An acidic surface with nonpolar patches poses two chemical problems for a binder: covering the greasy side chains, and accommodating the carboxylates beside them as water is displaced. This site on a Streptomyces SMI1/KNR4 family protein presented both, across a set of strands and the surrounding loops and helices.

Target sequence: MSWDVHVARLPEGIASIDDLPDDYQSPPIRSLGYVRETIRRVMPDVDLSNPPWGILNGPTWSIELLVGRDDPVGSLLLEVRGSGDDVMEPIFLLAEAFGCEVYDTAQGAFLAGRQDTDGWRLFQRSRDWAANQF

Starting minibinder, 70 residues: MHFLLKYLKGRKNGRSALKTLRFYVEMRYKSGKISDEDYDAIMDIRKNVDKNDEEASRKAVKEIVEIIER

Structure prediction before any mutation:
Amino acid sequence: MSWDVHVARLPEGIASIDDLPDDYQSPPIRSLGYVRETIRRVMPDVDLSNPPWGILNGPTWSIELLVGRDDPVGSLLLEVRGSGDDVMEPIFLLAEAFGCEVYDTAQGAFLAGRQDTDGWRLFQRSRDWAANQF
Amino acid sequence: MHFLLKYLKGRKNGRSALKTLRFYVEMRYKSGKISDEDYDAIMDIRKNVDKNDEEASRKAVKEIVEIIER
């Protein structure tokens, strides 16, 4: 079970996914090589040895980075597991490096900054509640 | 169980849920996490649904989630 966030470029002046066309295609970020090198720079401990995706392990969390094989790269999907608000730092460093927004897929909401932890904490509570029911 | 998929099945706005699913499915497919067969089935459902019909959109969301989870 993961908390899934999208990292992508958005049209100017939108506040939510409801404002996007049904078939919206994010403008490309950069070449595949540039994107992979930027990920290595932002996340020095990342493992990119499996080309379509990467994995970054933190102290209490992990991020699986779904990069794909397209050149140029259109967007990124981050599958986040574990706990701890410090996971927000690498996510936003990456988004800032690409000039991208961070979209919480479950909440349908764009995150303004590292302090926007409500969706991440809701995921953790929902996961923990389900575990305690059995 | 996928937290996103549980959340989307409960979402009142099926059209918005279909947009989110498209982004999610495309990235997983491009990263080798969804088979060609499942991707084609998912995209055919999305292509053929009347997104202005909220009941049809919610049904399409459920069908897509079932494919992802099988």

At the start, the binder's second helix ran from the target's D18 and D22 across to L66 and L77, while its first helix lay against target A106 and F123. Every verdict on binding here came from a prediction, and the structures too were computed rather than measured. Each candidate made one replacement in the working design, meaning the best design up to that point.

## Candidate 1: R22W

The R22W variant was predicted to associate about as readily as the working design. On the second helix, arginine had hydrogen bonded to the backbone of target D22 and Y24 and rested against D23, whereas tryptophan found no steady partner. New hydrogen bonds from the binder's first two residues to target S2 and D4 may have offset the loss. R22 stayed.

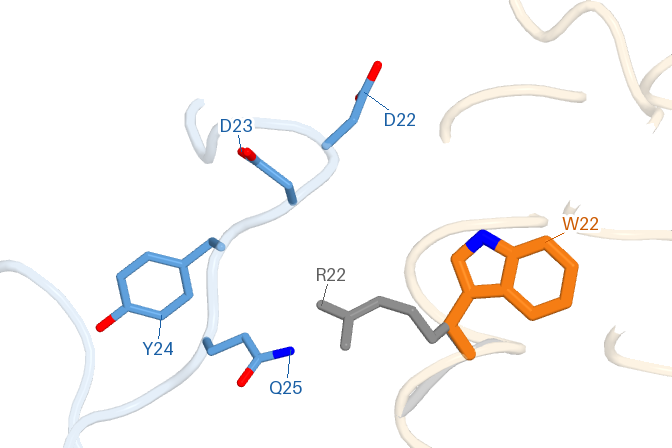
R22W near target D22, D23, Y24 and Q25, with the old side chain gray, the new one orange and target residues blue. Here and below, any dashes link polar atoms that lie close in one sampled model; a bond that most other predictions lack is treated as absent in the text.

## Candidate 2: K30I

Computed against the working design, K30I came out about flat for binding. This residue, late in the second helix, gave up a salt bridge with target D70 and settled against target G68 instead. The bridge was apparently dispensable, as charge pairs that compete with water often are, but the replacement was not kept.

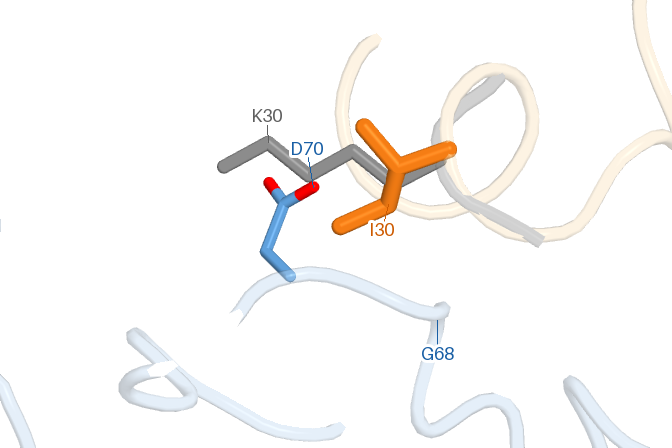
K30I beside target G68 and D70.

## Candidate 3: K33E

The predicted effect of K33E on binding was detrimental. From the loop after the second helix, lysine had leaned on target W53 and paired with E64. Glutamate only grazed W53, and putting a negative charge near E64 probably added repulsion. The working design kept K33.

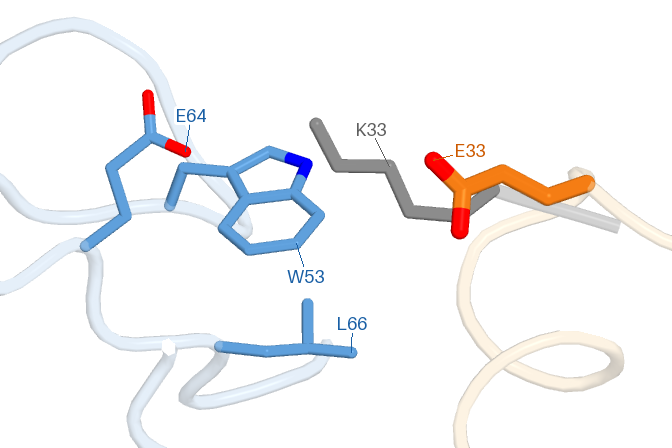
K33E with target W53, E64 and L66.

## Candidate 4: R15Y

With R15Y included, the binder was expected to track the working design closely. Near the start of the second helix, tyrosine packed against target D22 where arginine had formed a salt bridge, and binder K19 lost its contacts with target I17. The ring's packing may have stood in for the charge pair. R15 remained.

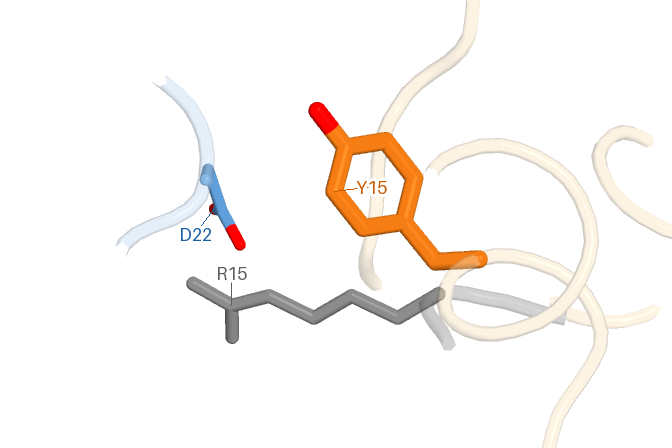
R15Y next to target D22.

## Candidate 5: M1Q

The thing to know about M1Q was that it greatly strengthened the modelled interaction. The binder's first residue had only brushed the target's own M1, but as glutamine it formed a backbone-to-backbone hydrogen bond with target S2. Binder H2 joined in, hydrogen bonding to target S2 and D4 and packing against D4.

Since Q1 bonded through its main chain, the benefit seemed to lie in how the whole N-terminus was seated, though the contacts did not show why glutamine encouraged this. M1Q entered the working design.

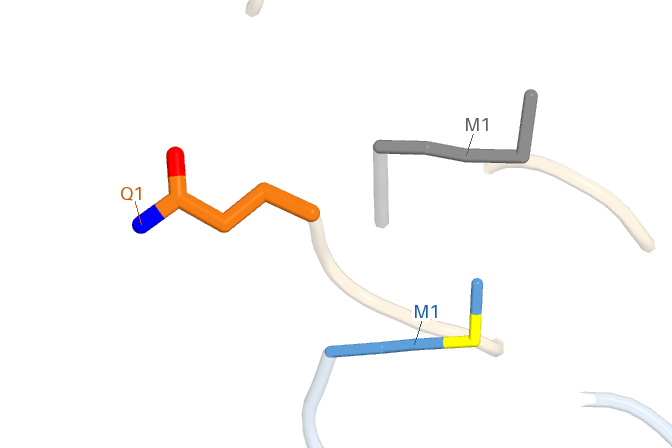
The binder's M1Q replacement beside the target's M1.

## Candidate 6: R15N

The R15N variant was predicted to associate less readily than the working design and was dropped. Asparagine reduced the salt bridge with target D22 to a hydrogen bond. Binder K19 picked up a bridge to D22, but the N-terminal bonds to target S2 and D4 disappeared. Uncharged tyrosine had been tolerated here before M1Q, so asparagine's smaller size or that distant loss seemed a likelier cause than charge alone.

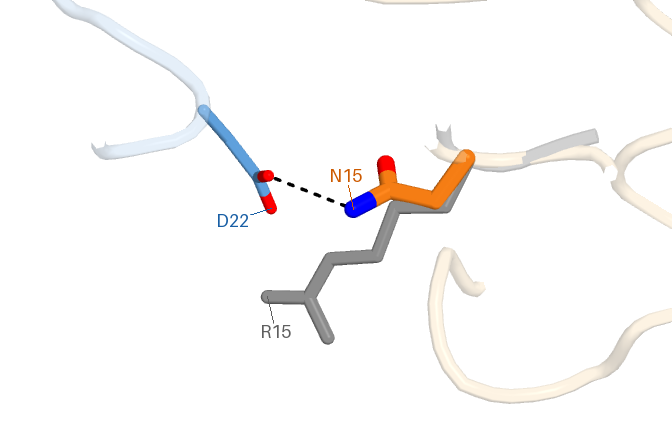
R15N alongside target D22.

## Candidate 7: M27H

For M27H, the computed outcome was strongly negative for binding. Methionine had reached from the second helix to target V67, S75, L76 and L77. Histidine kept the last three, touched target H6 and hydrogen bonded to S75, while binder F23 lost contact with target L20. A rigid polar ring probably fitted this spot less well than a flexible chain, despite the added bonds. M27 was retained.

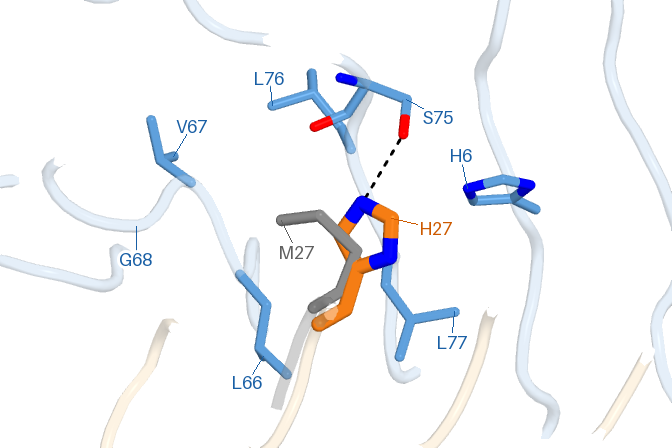
M27H among target H6, V67, S75, L76 and L77.

## Candidate 8: F3S

F3S had a detrimental effect on predicted binding. On the first helix, phenylalanine had covered target M1, A106, L122, F123 and S126, and its backbone had bonded to S2. Serine kept only a faint contact with target M1, and the hydrogen bonds from binder Q1 and H2 went too. The ring plausibly anchored the neighboring terminus, and F3 stayed.

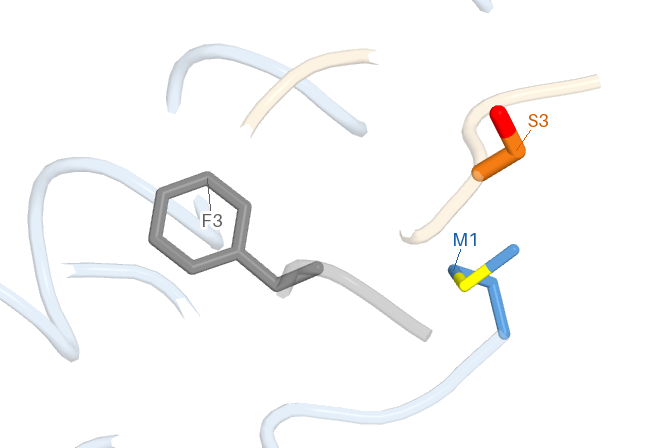
F3S near target M1, with the old binder laid onto the new pose.

## Candidate 9: Y7E

With Y7E in place, the binder was predicted to outbind the working design. This first-helix position lay against target A106 both before and after, so the contacts did not explain the gain. Y7E was carried forward with M1Q.

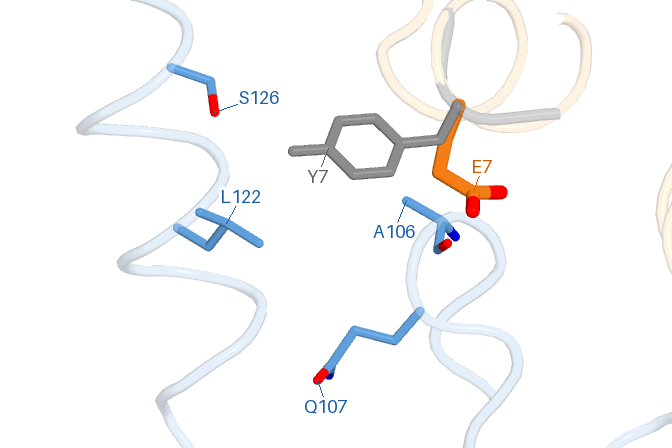
Y7E with target A106, Q107, L122 and S126.

## Candidate 10: Q1M

The main point about Q1M was that it weakened the computed interaction. Restoring methionine exchanged the backbone bond to target S2 for a glancing contact with target M1. Binder F3 also lost its backbone bond to S2, and H2 stopped packing against target D4 and E79. The reversal supported glutamine's value with E7 now present, and Q1 was kept.

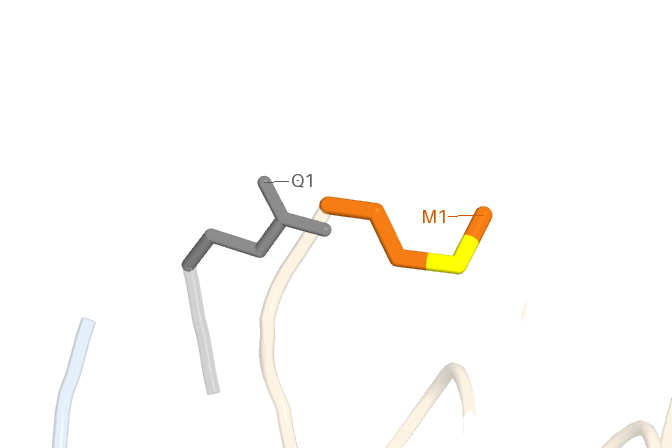
Q1M with the old binder laid onto the new pose and no target residue close enough to draw.

## Candidate 11: R28Y

The R28Y variant was expected to associate far less readily than the working design. From the second helix, arginine had touched target L66 and formed a salt bridge with E79. Tyrosine packed against target L66, L77 and E79 but offered the carboxylate only a neutral hydrogen bond, and the N-terminal bonds to target S2 and D4 were lost. Broader packing apparently could not replace this charge pair, so R28 remained.

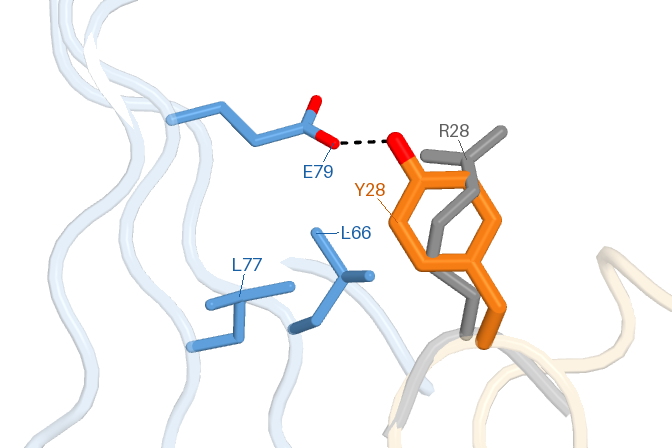
R28Y against target L66, L77 and E79.

## Candidate 12: F23L

Computed against the working design, F23L came out positive for binding. In the middle of the second helix, phenylalanine had contacted target H6, I17 and L20. Leucine kept H6 and traded the other two for Y103, while binder R11 lost a hydrogen bond to the backbone of target T105. The smaller nonpolar side chain may have let the helix sit more comfortably on the strands. F23L joined the working design.

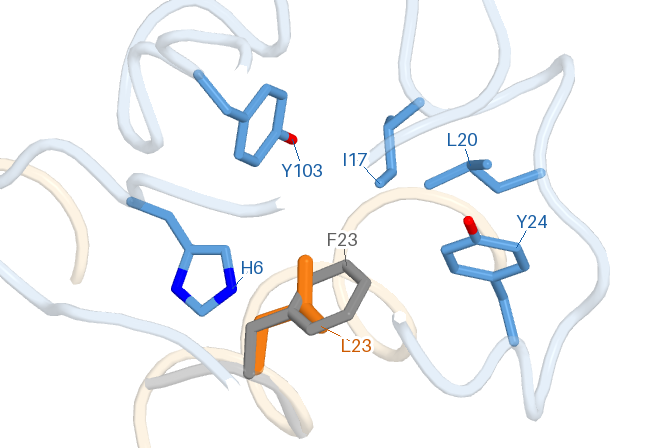
F23L amid target H6, I17, L20, Y24 and Y103.

## Candidate 13: Y24F

The predicted effect of Y24F was favorable for binding. This second-helix ring rested on target L77 with or without its hydroxyl, and binder F3 gained contact with target L122. The hydroxyl had made no hydrogen bond to the target, so removing it may have avoided the cost of burying an unpaired polar group. Y24F was adopted.

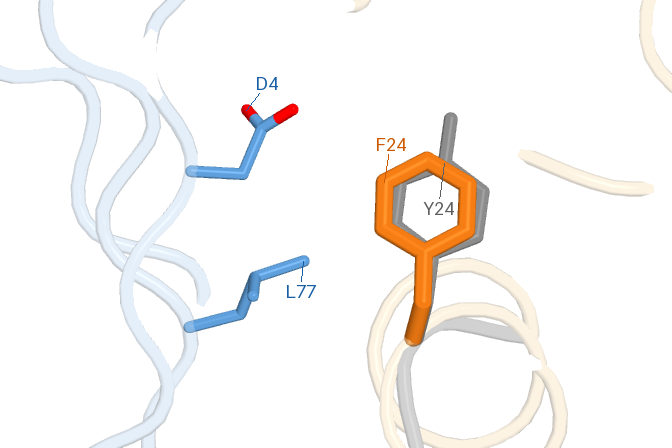
Binder Y24F beside target D4 and L77.

## Candidate 14: M27K

Carrying M27K, the binder was expected to keep pace with the working design. Like methionine, lysine lay along target V67, S75 and L77. It lost L76 but hydrogen bonded to the backbone of V67 and S75, while binder S31 lost its bond to target G68. Set beside histidine, this suggested that a long, flexible shape mattered more here than being nonpolar. M27 stayed.

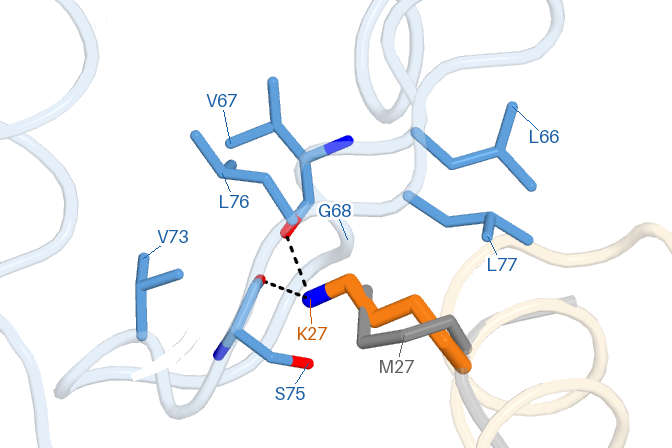
M27K among target V67, G68, S75, L76 and L77.

## Candidate 15: K33G

The thing to note about K33G was that it left the modelled interaction essentially alone. Glycine gave up this loop position's packing against target W53 and L66 and its salt bridge with E64. Those contacts therefore looked optional, pointing to repulsion as the trouble with K33E. The working design was unchanged.

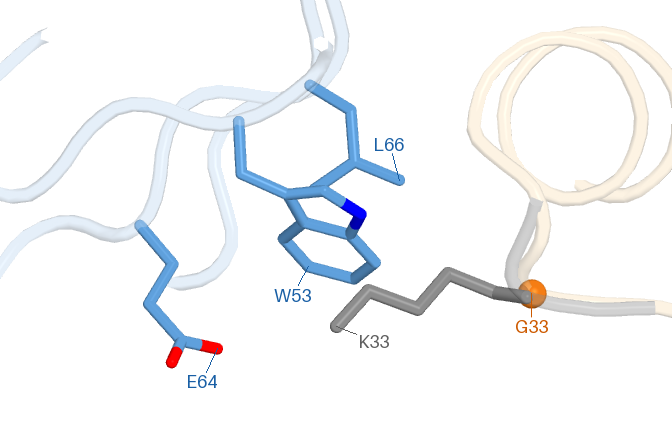
K33G near target W53, E64 and L66.

## Candidate 16: F24L

The F24L variant was predicted to associate far less readily than the working design. Leucine met target D4 instead of L77, and binder Q1 and H2 lost hydrogen bonds to target S2. Both tyrosine and phenylalanine had reached L77, suggesting that this position needed an aromatic ring's length and flat face. F24 was kept.

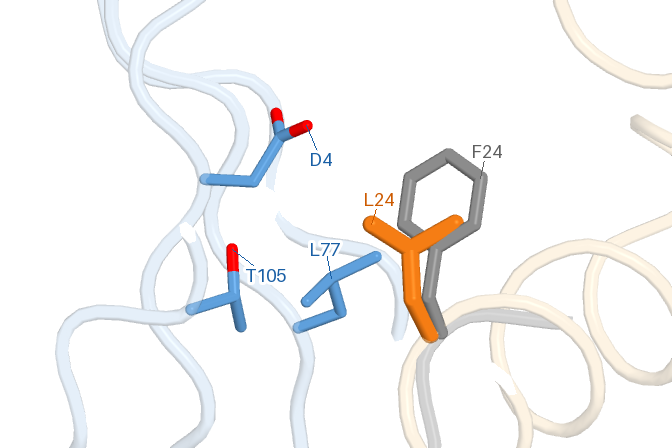
F24L with target D4, L77 and T105.

## The resulting design and what the target wanted

The best design was M1Q/Y7E/F23L/Y24F, predicted to bind far better than the start and with a confidently modelled interface.

Final sequence: QHFLLKELKGRKNGRSALKTLRLFVEMRYKSGKISDEDYDAIMDIRKNVDKNDEEASRKAVKEIVEIIER

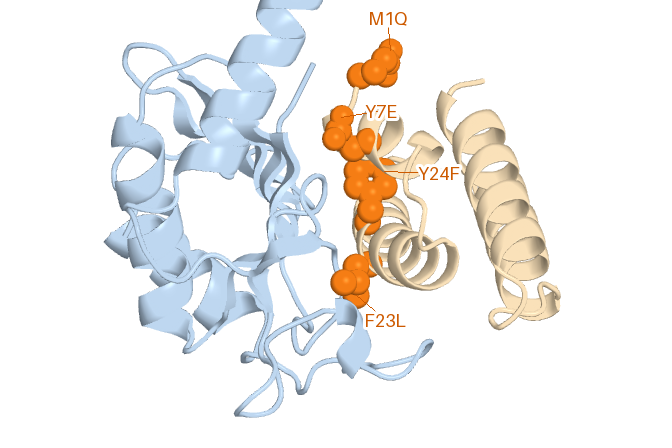
The whole final complex, with the target pale blue, the binder pale orange and the side chains that differ from the start as orange spheres.

The predictions favored a binder whose N-terminus lay along target S2 and D4, with Q1 bonding through its backbone, H2 adding hydrogen bonds and an aromatic F3 covering the patch around target A106 and F123. Several candidates with weaker predicted binding lost these terminal bonds even when the replacement was far away in sequence. Glutamate was preferred to tyrosine at binder position 7, for no evident structural reason.

On the binder's second helix, the models favored leucine over phenylalanine at 23, an aromatic ring without a hydroxyl at 24, a flexible methionine or lysine at 27, and arginine at 28 to pair with target E79. The charges on binder R15, R22, K30 and K33 could each be removed with little predicted change, given a suitable substitute.

The choices to avoid, by these predictions, were methionine at binder position 1, short polar residues such as serine at 3 or asparagine at 15, leucine at 24, histidine at 27, tyrosine at 28, and a negative charge at 33 facing target E64.